# Designing a minibinder for a bacterial nucleotidyltransferase domain

The target is a nucleotidyltransferase domain-containing protein from bacteria.

Target sequence: MKRIEDIDTGLKPQVIAAIRGVLLEYPEIESAILYGSRATGQWRRASDIDLTLTGKSLTYARLCEIDYELDELLLPWKIDLSILHQIKNPELVRRIEIDGVLLYEAHTKDETVTPSVSGNTS

Starting binder: NRLEKKFAERKNDPKWRELEKLYKALKKEPSPENIKRFEDLAKEIANELPEEEFDEFLEDMAEVRRENMRAERELKKKALEKIDEKLAQ

Here is the predicted structure of the unmutated complex.
Amino acid sequence: MKRIEDIDTGLKPQVIAAIRGVLLEYPEIESAILYGSRATGQWRRASDIDLTLTGKSLTYARLCEIDYELDELLLPWKIDLSILHQIKNPELVRRIEIDGVLLYEAHTKDETVTPSVSGNTS
Amino acid sequence: NRLEKKFAERKNDPKWRELEKLYKALKKEPSPENIKRFEDLAKEIANELPEEEFDEFLEDMAEVRRENMRAERELKKKALEKIDEKLAQ
Repeated sequence: MKRIEDIDTGLKPQVIAAIRGVLLEYPEIESAILYGSRATGQWRRASDIDLTLTGKSLTYARLCEIDYELDELLLPWKIDLSILHQIKNPELVRRIEIDGVLLYEAHTKDETVTPSVSGNTS
Repeated sequence: NRLEKKFAERKNDPKWRELEKLYKALKKEPSPENIKRFEDLAKEIANELPEEEFDEFLEDMAEVRRENMRAERELKKKALEKIDEKLAQ
């Protein structure tokens, strides 16, 4: 999957950072995928931010909390937020898999992933 | 009221008149259908605006979006209170 840095989404870096700042607060989020016109390069100035979250522990109640916190950023664009594994439309899931761009990933910052069994000492 | 001034300035533009009609309907009763229609039309208008007007208009749209969300939350709360009243009595 492409990364946000590889695509012209029409969103300034500070907008991306603000969104990531909210997502960081929710450990249930494994990743966030941008899709739609901003992911395909077909965006216009007022295009929505279409965002779907991955994470096995994510619930609709948590989605509502995350959605509220994103609205508190007072960004001028609408953020259309969903949970990937709860999307029922298979055509939409296929489009996200094809065109999706990775905006946030919780695991990429774990450069020294330590197995829970033994740590890193022999 | 900033948006209401823009409606007045653009009253001869059919798109702006339709946007105002939807805006007034939403202030009276926010519905998912009218919210979507308002947002779609507002985006179409926004993409046609000069750069100097674009940011201000999008800020106005974001404020309307927040007002609609608050109104929907209050309607859900009121509906739940009616159910609780029936169960309590």

Every structure and binding effect described here is a computer prediction, not a measurement.

## Along helix 4

What happens if the binder's helix 4 receives the swap Leu58Phe? The predicted effect is strongly positive. Leucine rests against the target's Pro76 and Trp77, and phenylalanine keeps both while also reaching the target's Ala46. The binder's Arg65 and Arg66 gain hydrogen bonds to the target backbone as well. The broad ring probably fills the space between two target loops more fully. This candidate becomes the reference, the design on which further swaps are made and against which they are judged.

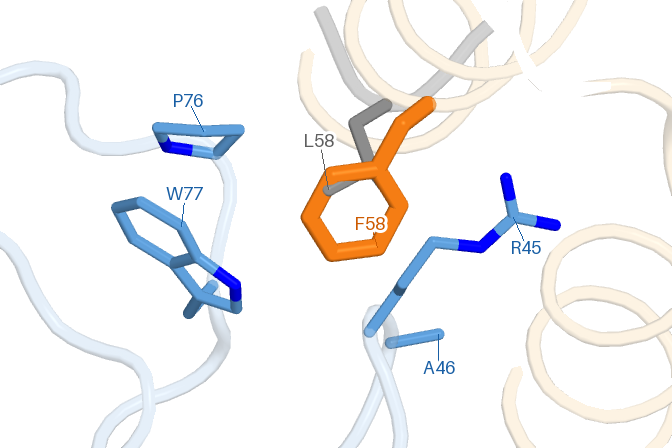
Leu58Phe beside the target's Arg45, Ala46, Pro76 and Trp77, with the old side chain in gray, the new one in orange and target residues in blue. Each close-up shows one of several predicted models, with close polar atoms joined by dashes; a bond that most other predictions lack is treated as absent in the text.

Farther along the helix, what do Leu80Ala and Glu81Lys do? This candidate is expected to be a stronger binder. Leu80 has no lasting contact, whereas Ala80 nestles against the target's Tyr60 and Ala61, and the binder's Ile83 joins it on Tyr60. A small side chain may let the helix lie closer. Position 81 stays off the target in both forms, but the credit cannot be divided. Both swaps pass into the reference.

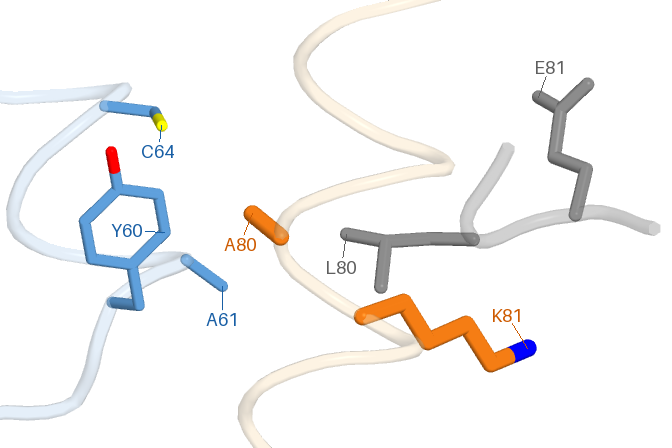
Leu80Ala and Glu81Lys, with the old binder laid onto the new pose, near the target's Tyr60, Ala61 and Cys64.

## The loop and its flanking helices

How does the binder fare with Leu49Phe in the loop before helix 4 and Glu51His at that helix's start? It is expected to be a much weaker binder. In the reference, Leu49 makes a backbone hydrogen bond with the target's Arg45, which Glu51 only grazes. The candidate has no reliable bound structure, so crowding of the loop and loss of a negative charge near Arg45 remain guesses.

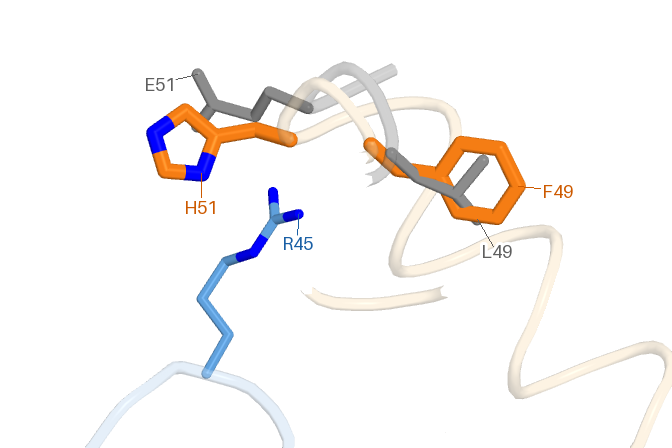
Leu49Phe and Glu51His, laid onto the reference pose, near the target's Arg45.

What about Pro50Val in the loop, paired with Ala80Gly? The predicted effect is strongly negative. Valine, like proline, just brushes the target's Arg45. Glycine gives up alanine's packing on the target's Tyr60 and Ala61, and the binder's Asp84 leaves the target's Thr59. Both swaps also loosen the backbone, which may add to the cost of the missing methyl group.

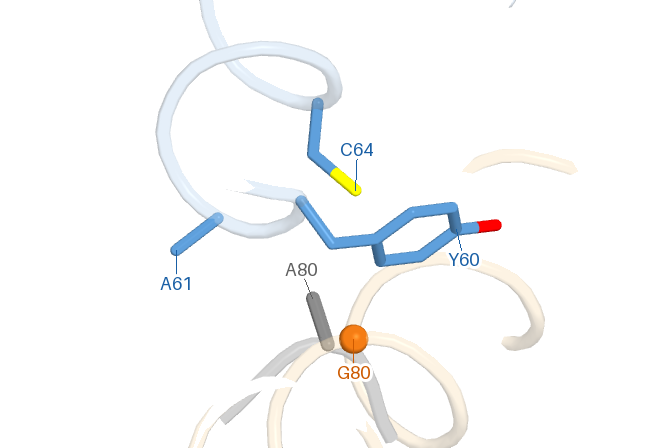
Ala80Gly opposite the target's Tyr60, Ala61 and Cys64.

Suppose Pro50Phe comes with Arg65Val in helix 4: what then? A much weaker binder is expected. Arg65 hydrogen-bonds to the backbone of the target's Leu75, Pro76 and Trp77 and lies against Lys78. Valine's short, nonpolar side chain cannot offer such bonds. No dependable pose emerges, however, and the loop swap may share the blame.

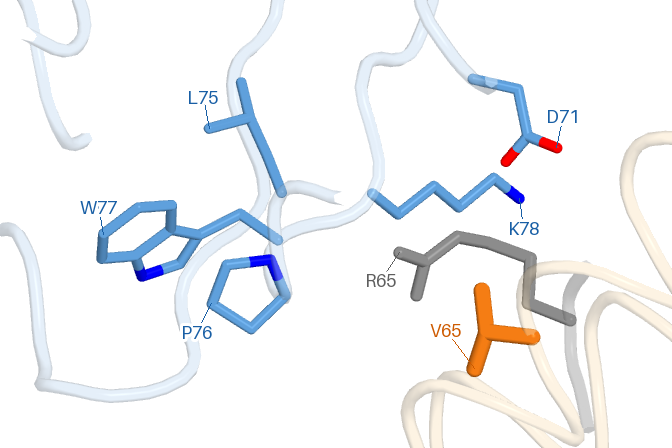
Arg65Val, laid onto the reference pose, by the target's Asp71, Leu75, Pro76, Trp77 and Lys78.

What comes of two charge reversals, Glu48Arg in helix 3 and Arg66Glu in helix 4? Their predicted effect is large and negative. Position 48 loses its faint touch on the target's Arg45. Arg66 packs on the target's Leu74 and bonds to the backbone of Leu74 and Leu75, while Glu66 hardly reaches Leu74. Backbone carbonyls need hydrogen-bond donors, which arginine supplies and glutamate does not.

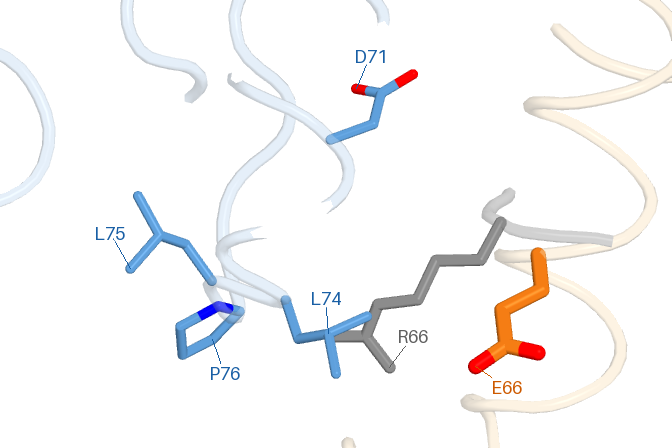
Arg66Glu beside the target's Asp71, Leu74, Leu75 and Pro76.

Where do Ala46Leu in helix 3 and Arg65Asn lead? The candidate is expected to bind far more weakly. Leu46 retains the backbone bond to the target's Arg45 and adds packing on the target's Ala46. Asn65, though, holds on to nothing, and the neighboring Arg66 loses its backbone bonds too. Asparagine can donate hydrogen bonds but is probably too short to deliver them here.

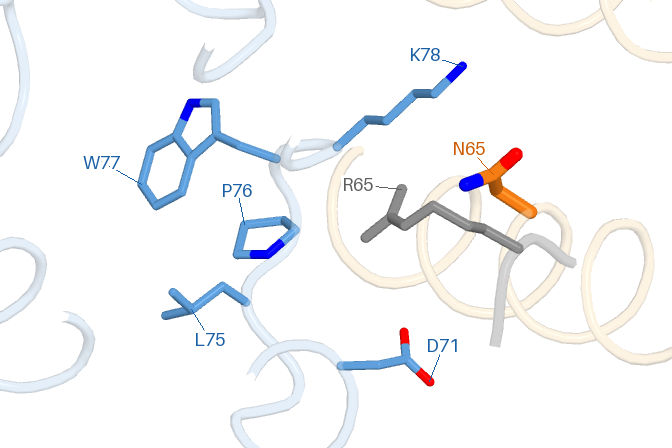
Arg65Asn facing the target's Asp71, Leu75, Pro76, Trp77 and Lys78.

And if Asn47Leu, at the end of helix 3, accompanies Arg66Glu? The predicted effect is sharply negative. Asn47 sits against the target's Arg44 and Ala46 and bonds to the backbone of Arg45 and Ala46. Leucine is similar in size but lacks the amide. With no trustworthy pose, we can only infer that removing donors from both target loops is costly.

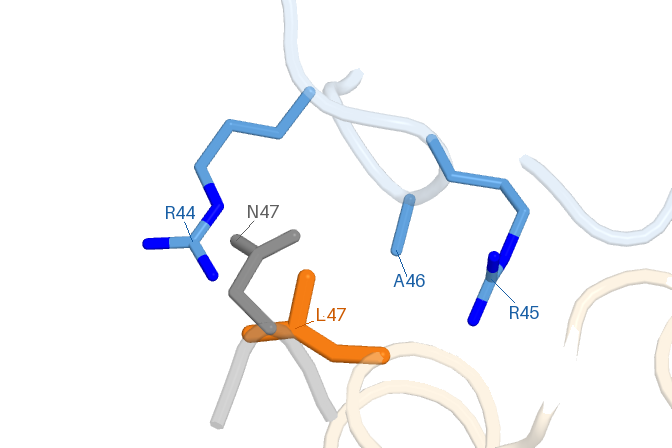
Asn47Leu next to the target's Arg44, Arg45 and Ala46.

## The face of helix 4

What does one added hydroxyl do, in Phe58Tyr? It gives what is expected to be a much weaker binder. Tyrosine bonds to the backbone of the target's Leu74 and packs on Leu75 and Pro76, but abandons the target's Ala46 and Trp77. The binder's Ala62 also comes off Pro76. Satisfying the hydroxyl seems to draw the ring from its seat, so a new hydrogen bond need not be a net gain.

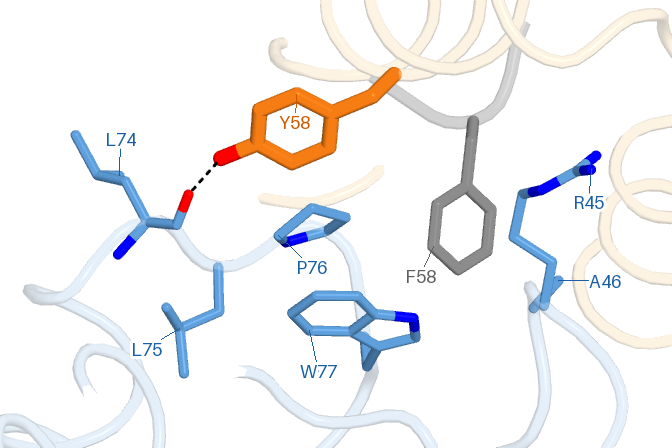
Phe58Tyr among the target's Arg45, Ala46, Leu74, Leu75, Pro76 and Trp77.

How do the charge-preserving swaps Arg66Lys and Arg73Lys turn out? Their predicted effect is heavily negative. The lysines still pack on the target's Leu74 and Tyr68, respectively, but position 66 no longer bonds to the backbone. The binder's Glu39 also loses its salt bridge to the target's Lys78. Arginine's flat, branched tip may provide a bonding geometry that charge alone cannot.

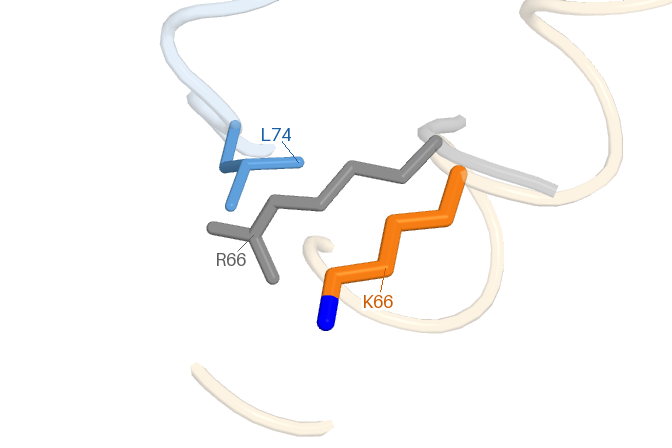
Arg66Lys by the target's Leu74, with the old binder laid onto the new pose.

What follows from Phe54Tyr together with Arg66Glu? The expectation is a far weaker binder. Phe54 covers the target's Arg45 and Ala46, while Tyr54 keeps only Arg45. Glu66 has no stable contact, and the binder's Phe58 slips off the target's Ala46 and Trp77. Since Arg66Glu has also fared badly with other partners, the tyrosine's own effect is unclear.

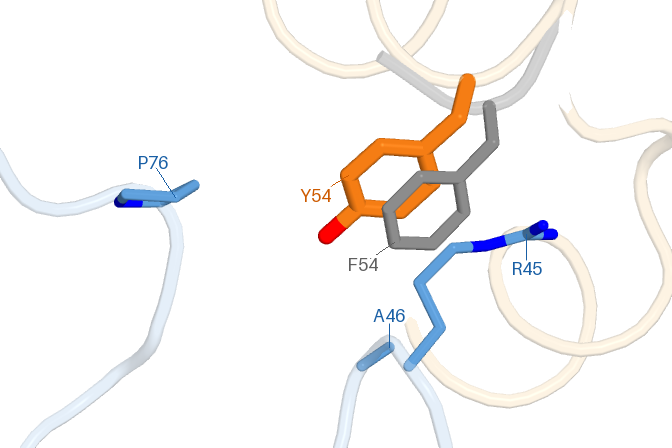
Phe54Tyr near the target's Arg45, Ala46 and Pro76.

How about Phe58Arg with Arg73Met? The predicted effect is strongly negative, and the model finds no convincing way to dock the candidate. A charged side chain replaces the ring that packs on the target's Ala46, Pro76 and Trp77, plausibly a poor match for that nonpolar patch. Position 73, which lies on the target's Tyr68 in the reference, may contribute too.

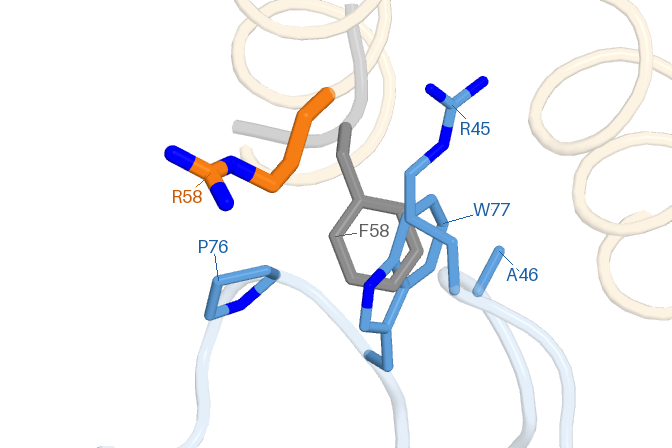
Phe58Arg beside the target's Arg45, Ala46, Pro76 and Trp77.

What results from Phe58Leu plus Leu87Phe, near the end of the helix? This one is expected to be a weaker binder. Position 87 packs on the target's Gln86 either way. Leu58 touches only the target's Pro76, and the binder's Arg66 loses its backbone bonds. That roughly reverses what Leu58Phe achieved, suggesting that the ring helps to position its neighbors.

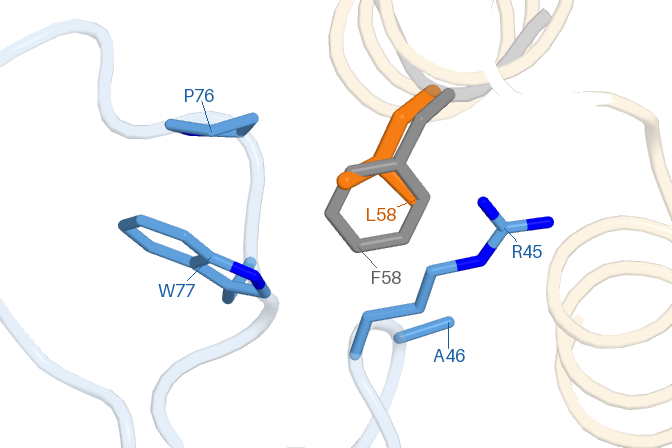
Phe58Leu with the target's Arg45, Ala46, Pro76 and Trp77.

What does Arg73Tyr do by itself? Its predicted effect is negative, and by a wide margin. Tyrosine keeps the packing on the target's Tyr68 and adds Cys64. Farther away, the binder's Phe58 loses the target's Ala46 and Trp77, and the binder's Ala46 loses its backbone bond to the target's Arg45. The local contacts do not explain the result, though the rigid ring may shift the whole helix.

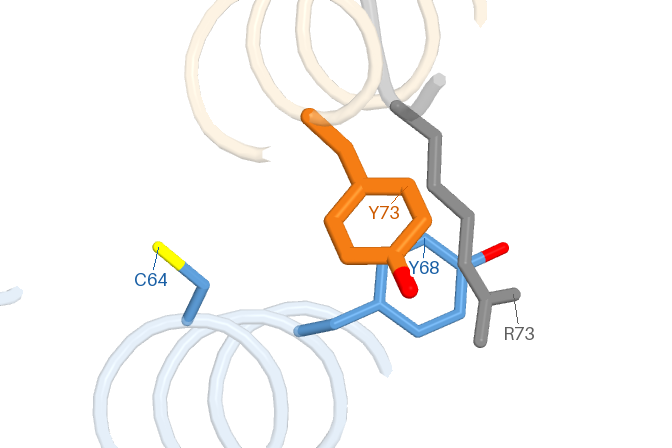
Arg73Tyr against the target's Cys64 and Tyr68.

Where do Met61Tyr and Lys77Leu, both in helix 4, take the design? A stronger binder is expected. Neither old residue has a persistent contact. Tyr61 skims the target's Asp48, Pro76 and Lys78, while Leu77 packs on the target's Ala61. The binder's Leu87 also reaches the target's Tyr60, although its Lys76 gives up a salt bridge to the target's Asp67. Broader nonpolar contact is a plausible reason for the gain, and the pair is carried into the reference.

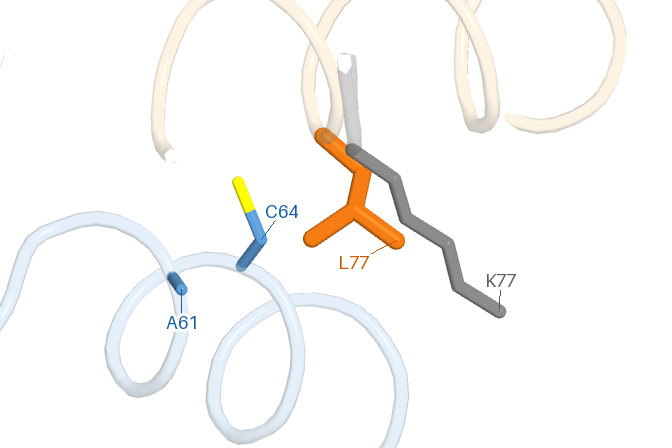
Lys77Leu opposite the target's Ala61 and Cys64.

What is the outcome of Phe54Glu with Ala80Met? The predicted effect is severely negative, with no credible bound arrangement. Glutamate might seem suited to the target's Arg45, but it removes the ring that packs on that residue and the target's Ala46. Methionine adds bulk where Ala80 fits against the target's Tyr60. Either could be responsible.

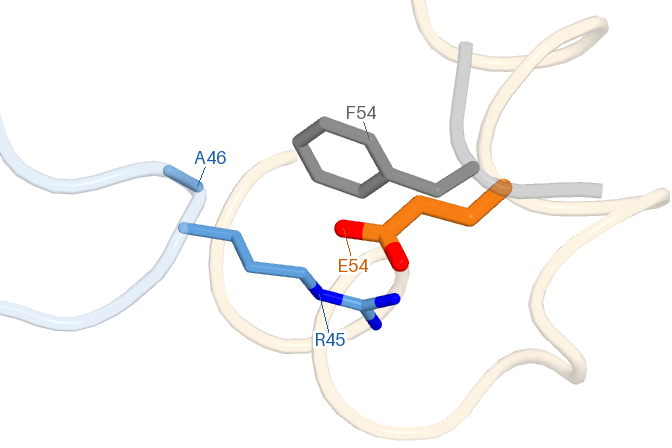
Phe54Glu, laid onto the reference pose, near the target's Arg45 and Ala46.

How does Arg65Trp fare alone? The candidate is expected to be a weaker binder. Tryptophan packs on the target's Trp77 and Lys78 but makes none of arginine's backbone bonds, and the binder's Arg66 loses its bond to the target's Leu74. As valine and asparagine also suggest, this position appears to need both reach and well-placed donors.

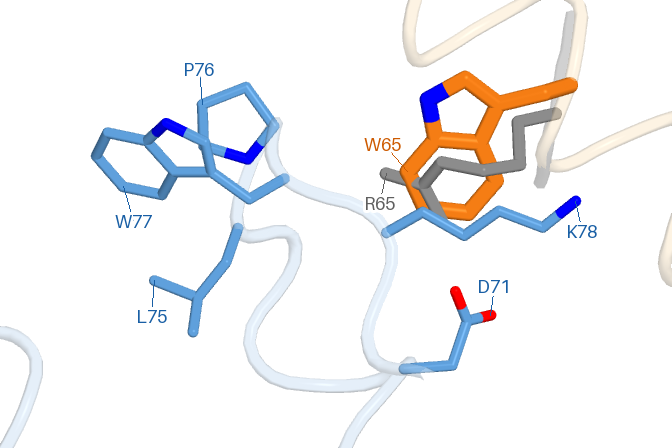
Arg65Trp by the target's Asp71, Leu75, Pro76, Trp77 and Lys78.

## The whole interface

The best design carries Leu58Phe, Met61Tyr, Lys77Leu, Leu80Ala and Glu81Lys. It is expected to be a much stronger binder than the starting design, and its interface is modelled with confidence.

Final binder: NRLEKKFAERKNDPKWRELEKLYKALKKEPSPENIKRFEDLAKEIANELPEEEFDEFFEDYAEVRRENMRAERELKLKAAKKIDEKLAQ

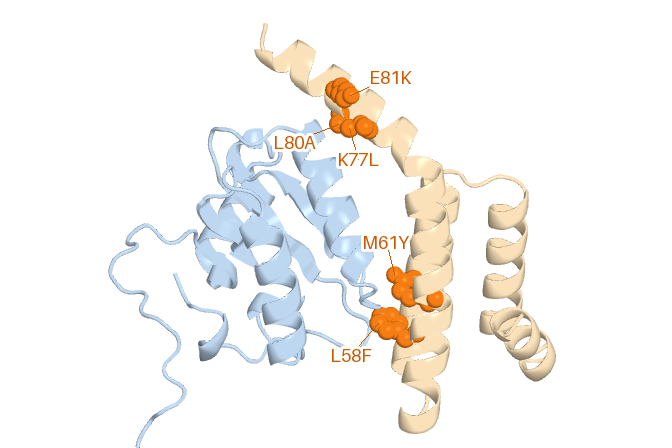
The final complex, with the target in pale blue, the binder in pale orange and the side chains that differ from the start as orange spheres.

The predictions favor phenylalanine at binder position 58, spanning the target's Ala46, Pro76 and Trp77, with Phe54 beside it on Arg45 and Ala46. They also favor donors for the target's exposed loop backbone: Asn47 for Arg45 and Ala46, and Arg65 and Arg66 for the stretch from Leu74 to Trp77. The evidence for positions 47, 54 and 66 comes only from paired swaps. The binder's Glu39 and Lys43 form salt bridges to the target's Lys78 and Asp48, but neither was varied.

Farther along helix 4, the favored arrangement has Arg73 on the target's Tyr68, Leu77 on Ala61, and a small Ala80 joining Ile83, Asp84 and Leu87 around Tyr60. The predictions argue against polar or smaller side chains at 58, replacing the arginines at 65, 66 and 73, glycine or bulk at 80, and, more tentatively, altering the loop before helix 4. Above all, they disfavor a new local contact that comes at the price of Phe58's packing or the arginines' hold on the target backbone.